Interviewer: The target is a bacterial SnoaL-like domain-containing protein, with this sequence: MNTQQKNLDVVRRYLASIGQGDQEATLSFFADDVVQEEFPNRLMPQGATRDLEAIREGGRRGAKVMAAQRYEVLNAMASGEQVAVEVVWVGTLAVPFGSIPVGGEMRARFAIFVTLRDGKIVRQHNYDCFDP

The starting design is a 93-residue minibinder: SEEVAERVLDILKDFIDSDIDNSGELKMLVPSFRVAYKHYKNGDKEPKEIIRKAAEKYLKVREEMIKEYGEFLGFDEEDEEELKRMLEEVKKQ

How does it sit?

Designer: All the structures and outcomes here are computed predictions, and none is a measurement. The binder mainly uses its first two helices and the loop between them. Its Asp10, Asp14 and Glu25 form salt bridges with Lys64, Arg60 and Arg61, respectively, on a target helix. Its Val8, Ile11, Met28, Pro31 and Val35 cover a hydrophobic target loop containing Val95, Pro96 and Phe97. Binder Asn22, Ser23 and Leu73 meet another target loop, around Met44 and Gln46.

Interviewer: Each candidate is compared with the template, the best design so far. What does the binder mutation E25Q do?

Designer: Predicted affinity is much lower. Glu25, in helix 2, rests against target Met44 and pairs with Arg61. Glutamine is similar in size but neutral, and the candidate has no reliable binding pose, which suggests that the charge matters.

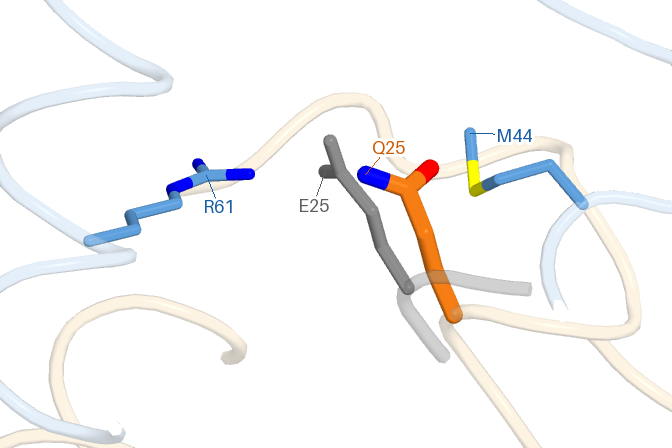
E25Q is shown near target Met44 and Arg61, with the old side chain gray, the new one orange and target residues blue. In every panel, a dashed line is a polar contact in that particular model; the text follows the consensus of the predictions, so the two can differ.

Interviewer: What about V4W, I11V and E25Y together?

Designer: That candidate scores far below the template. Trp4 keeps the contact with target Val102, while the shorter Val11 retains target Lys64 but loses Val95. Tyr25 lies against target Arg61 without a salt bridge. Either loss could contribute, but the effects cannot be separated.

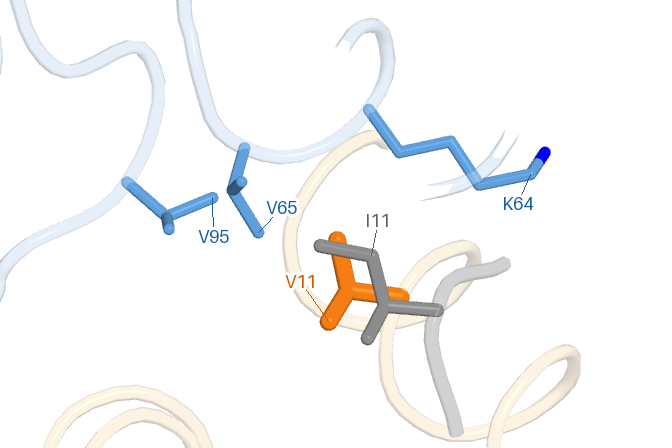
I11V is shown with target Lys64, Val65 and Val95.

Interviewer: And D10Y, I11E and M28V?

Designer: They are predicted to be very damaging, and no dependable pose emerges. Tyrosine cannot replace Asp10's salt bridge to target Lys64, glutamate brings charge where Ile11 meets target Val95, and valine has less reach than Met28 toward target Phe97. Any of these might be responsible.

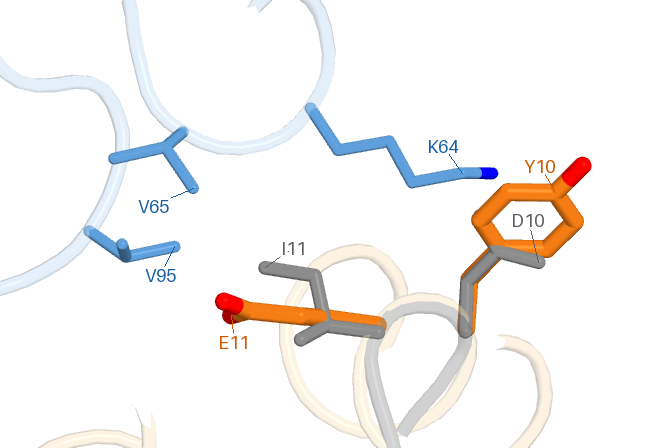
I11E and D10Y are laid onto the template's pose, beside target Lys64, Val65 and Val95.

Interviewer: How does M28F fare alone?

Designer: It is expected to hurt. In helix 2, Met28 touches target Phe97, and phenylalanine keeps that contact while adding Val65. A ring seems chemically suited to those neighbors, so the contacts do not explain the result.

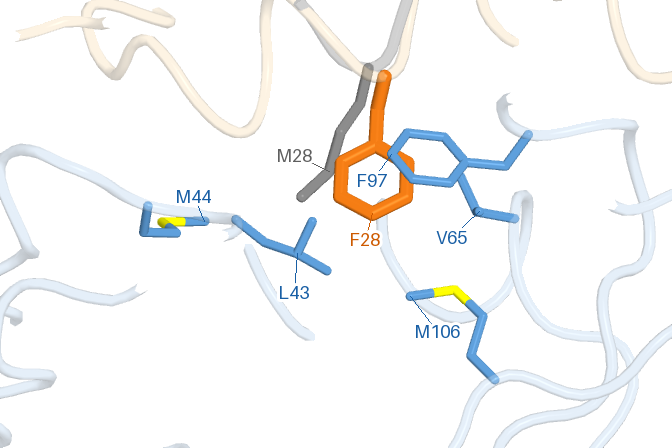
M28F is shown among target Leu43, Met44, Val65, Phe97 and Met106.

Interviewer: What happens with I11D, D21Q and P31W?

Designer: Predicted affinity is far lower, and the binder's placement becomes uncertain. Loop residue Asp21 only grazes target Gln46, but Ile11 sits against target Lys64 and Val95, and Pro31 against Pro96 and Phe97. Charge at position 11 or bulk at 31 could disrupt that packing.

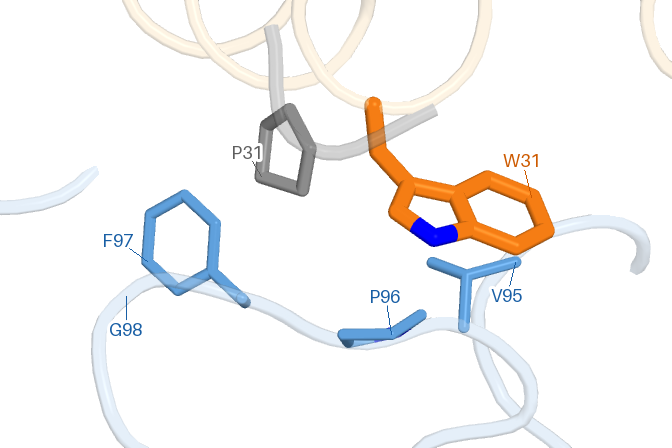
P31W is shown with target Val95, Pro96, Phe97 and Gly98.

Interviewer: What about N22L, in the binder's connecting loop?

Designer: It scores below the template. Asn22 touches target Met44 and hydrogen bonds to the backbone of Gly47. Leucine's side chain cannot make that bond and lies against target Arg61 instead. Binder Ile20 loses its packing with that arginine and Glu25 its salt bridge, so the leucine may be displacing useful neighbors.

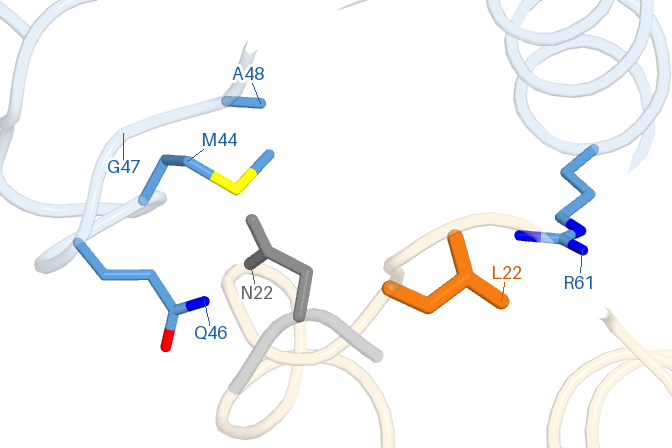
N22L is shown with target Met44, Gln46, Gly47, Ala48 and Arg61.

Interviewer: And P31G, in helix 2?

Designer: Predicted affinity is much higher, and this candidate becomes the template. Pro31 presses against target Pro96 and Phe97, whereas glycine only brushes Pro96. Binder Met28 now reaches target Val65, and binder Phe72 reaches target Gln46, although Ile11 loses target Val95 and hydrogen bonds from Asn22 and the Ser23 backbone disappear. Removing a rigid proline may let the helix settle more favorably.

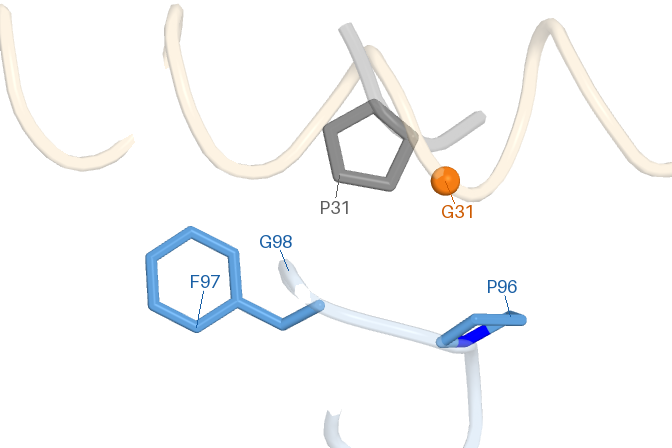
P31G is shown beside target Pro96, Phe97 and Gly98.

Interviewer: How do E25F, G31P and Q93K compare?

Designer: Together they are expected to hurt considerably. Phe25 touches target Arg61 but gives up the salt bridge, and the restored proline meets target Pro96 and Gly98 while binder Met28 loses target Val65. Position 93 has no lasting contact either way. The result fits the earlier single mutations at 25 and 31.

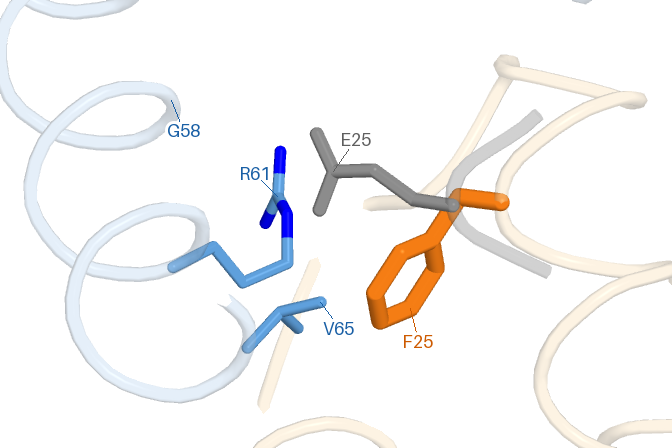
E25F is shown with target Gly58, Arg61 and Val65.

Interviewer: What does I11D do by itself?

Designer: It is predicted to be severely damaging, leaving no trustworthy pose. Ile11, in helix 1, lies along target Lys64. An acid might seem a natural partner for lysine, but this position probably needs nonpolar bulk against the lysine's hydrocarbon stem.

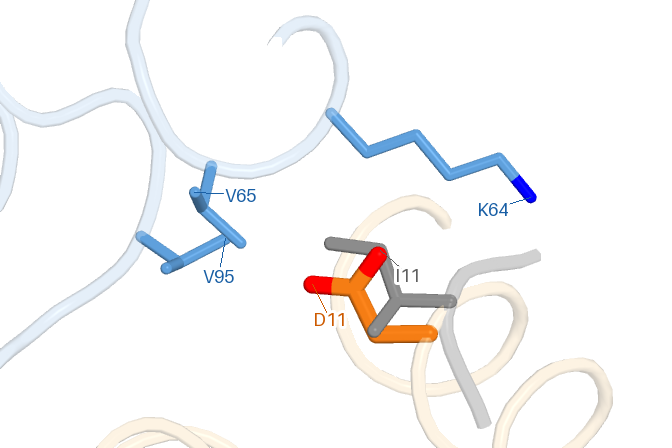
I11D is shown with target Lys64, Val65 and Val95.

Interviewer: What about M28F, A55L and F72N?

Designer: The combination is predicted to be advantageous, and all three enter the template. Where Met28 touches target Val65 and Phe97, Phe28 also reaches Leu43, Met66, Leu93 and Met106, filling a hydrophobic pocket. Position 55, in helix 3, stays off the interface. Loop residue Phe72 lies on target Pro45 and Gln46, while Asn72 only skims Pro45. Binder Lys27 gains a hydrogen bond to the target backbone at Leu43, and Arg7 moves its bond from the backbone of target Lys64 to that of Ala94.

Since M28F alone scores below the starting design, its value seems to depend on context. Gly31 may let the ring sit deeper, but the accompanying mutations could also account for the gain.

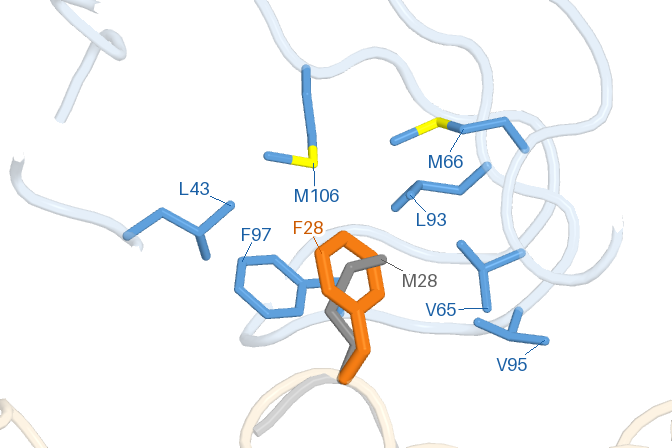
M28F is shown among target Leu43, Val65, Met66, Leu93, Val95, Phe97 and Met106.

Interviewer: And E6K, in helix 1?

Designer: It is predicted to be tolerated, with no real change, so the template stays. Neither side chain engages the target consistently, which probably explains why reversing the charge matters so little.

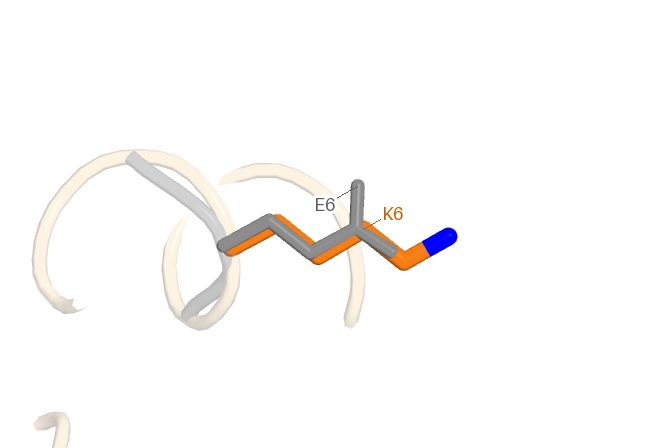
E6K is shown with no target residue close enough to draw.

Interviewer: What happens with F28D?

Designer: Predicted affinity is far lower, and the candidate cannot be placed with confidence. Aspartate removes the ring from the pocket around target Val65 and Phe97. It would probably leave a cavity and bury a charge among nonpolar side chains.

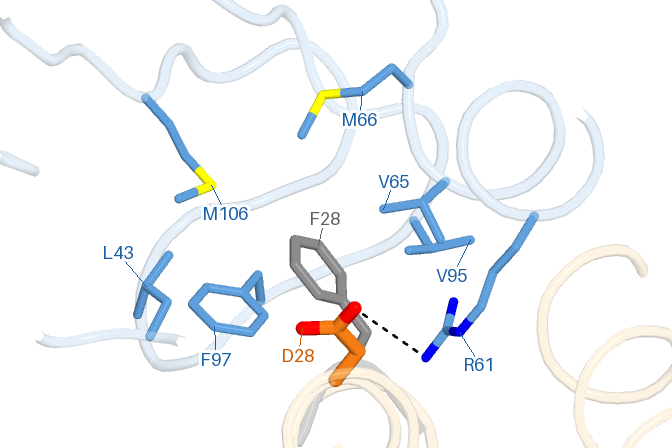
F28D is shown among target Leu43, Arg61, Val65, Met66, Val95, Phe97 and Met106.

Interviewer: How about S18T, R34I and E80L?

Designer: This candidate scores about level with the template and is not kept. Loop residue Ser18 hardly reaches target Arg60 and Arg61, while threonine, with its extra methyl group, rests on Arg61. Positions 34 and 80, in helices 2 and 4, have no stable target contact before or after. The added packing brings no evident net benefit.

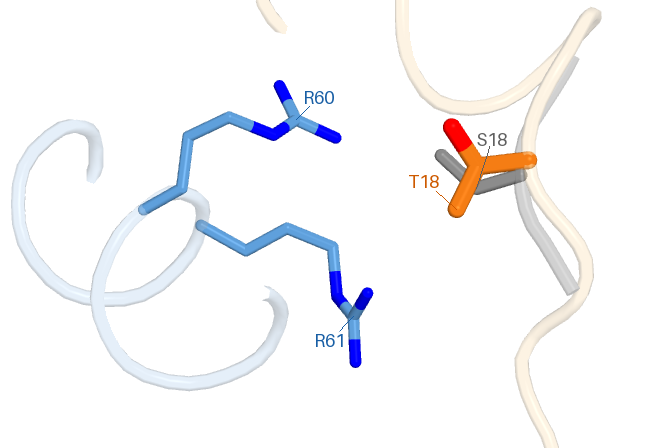
S18T is shown beside target Arg60 and Arg61.

Interviewer: And S32A, K67E and Q93S?

Designer: Predicted affinity is essentially unchanged, and the template stands. Alanine gives up Ser32's glancing contact with target Val95, while binder positions 67 and 93 remain outside the interface. Phe28 loses target Leu93 but keeps its other pocket contacts, which may be enough.

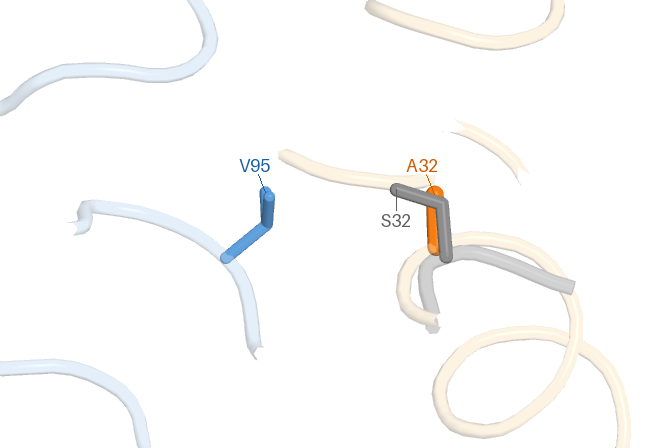
S32A is shown with target Val95.

Interviewer: What do R7W, I20V and S32E do?

Designer: They are expected to hurt badly, and no convincing pose remains. Tryptophan replaces the arginine bonded to the backbone of target Ala94, valine shortens the side chain against target Arg61, and glutamate puts charge near target Val95. Each is a plausible cause, and none is isolated.

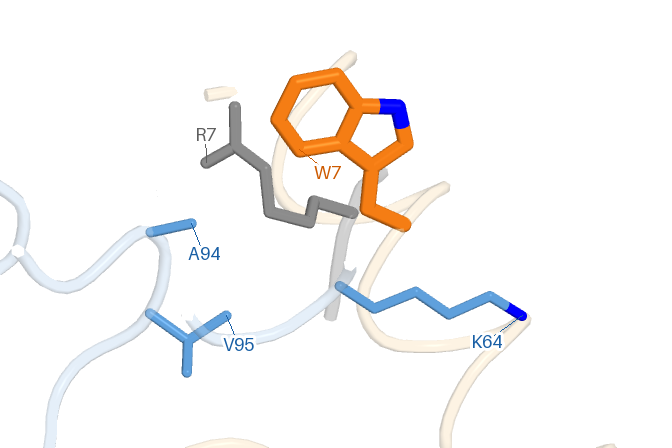
R7W is shown with target Lys64, Ala94 and Val95.

Interviewer: What about R7L, K27I and L73Y?

Designer: Predicted affinity is lower. Leu7 meets target Ala94 and Val95, and Ile27 meets target Leu43 and Phe97, but both give up hydrogen bonds to the target backbone. Position 73 shifts from target Gln46 to Pro45, and Phe28 loses target Leu43 and Leu93. The new nonpolar contacts apparently do not repay those losses.

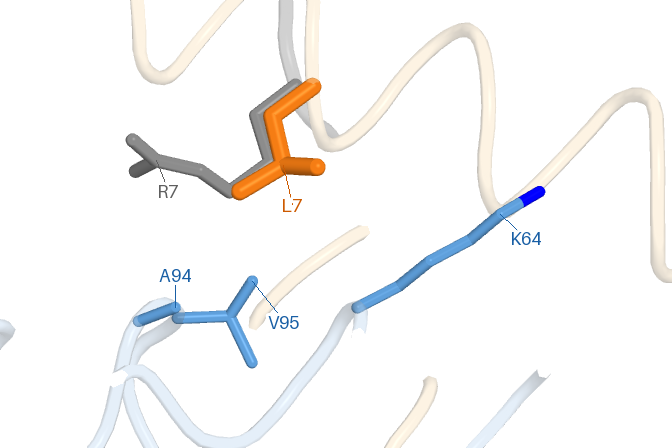
R7L is shown with target Lys64, Ala94 and Val95.

Interviewer: And L73Y alone?

Designer: It is predicted to be damaging. In this binder loop, tyrosine keeps leucine's contact with target Gln46 and adds Pro45, but binder Lys27 loses its hydrogen bond to target Leu43. The larger ring may disturb the fit along that target loop.

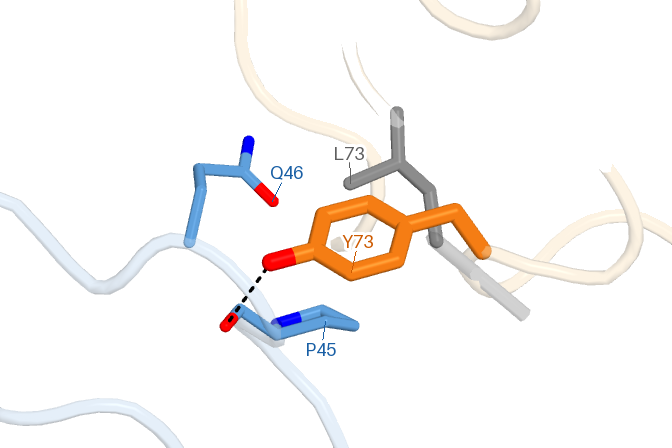
L73Y is shown beside target Pro45 and Gln46.

Interviewer: How do E25A, F28Y and L73H fare?

Designer: They score far below the template, with no well-defined pose. Alanine removes the salt bridge to target Arg61, tyrosine brings a hydroxyl to the hydrophobic pocket, and histidine replaces the leucine against target Gln46. Losing the charge fits the E25Q result, but the other mutations' shares are unknown.

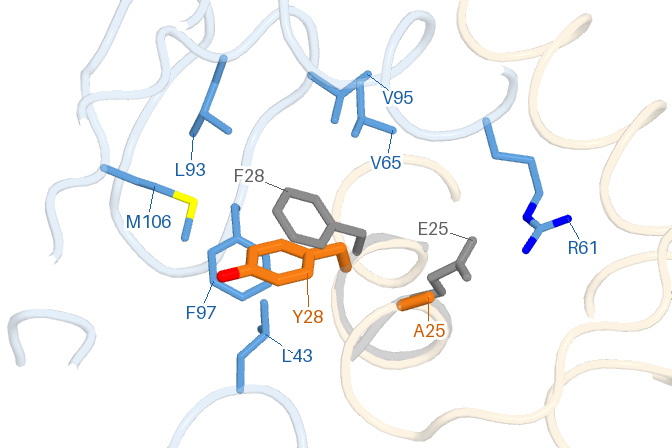
F28Y and E25A are laid onto the template's pose, with target Leu43, Arg61, Val65, Leu93, Val95, Phe97 and Met106.

Interviewer: Which design is best overall?

Designer: The one carrying P31G, M28F, A55L and F72N. It scores far above the start and has a confidently predicted interface. Its sequence is: SEEVAERVLDILKDFIDSDIDNSGELKFLVGSFRVAYKHYKNGDKEPKEIIRKALEKYLKVREEMIKEYGENLGFDEEDEEELKRMLEEVKKQ

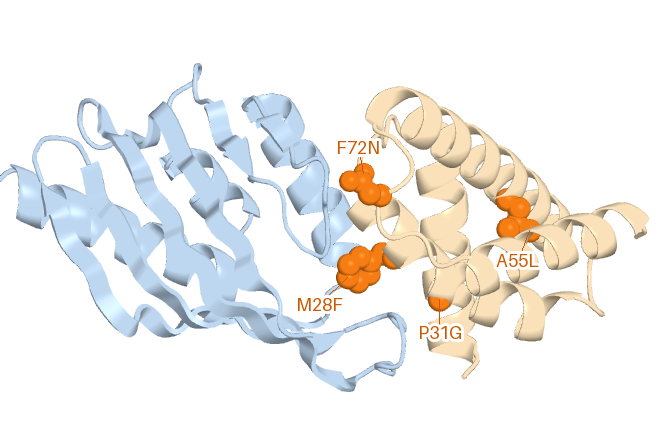
The final complex shows the target in pale blue and the binder in pale orange, with side chains that differ from the start as orange spheres.

Interviewer: What does this target want from a binder?

Designer: The predictions favor a hydrophobic center bordered by specific polar contacts. In helix 2, they prefer glycine to proline at 31, and in the best design Phe28 fills the pocket formed by target Leu43, Val65, Met66, Leu93, Phe97 and Met106. They favor an acid at 25 for target Arg61 and nonpolar Ile11 against target Lys64. Binder Asp10 and Asp14 pair with the same basic helix, though neither is changed alone. Around the edge, they favor keeping Asn22 by target Met44, Leu73 by target Gln46 and, less certainly, Arg7 and Lys27 bonded to the target backbone.

They disfavor acids at 11 or 28, losing the charge at 25, leucine at 22 and tyrosine at 73. Extra packing is generally not expected to help when it costs a salt bridge or a well-placed hydrogen bond.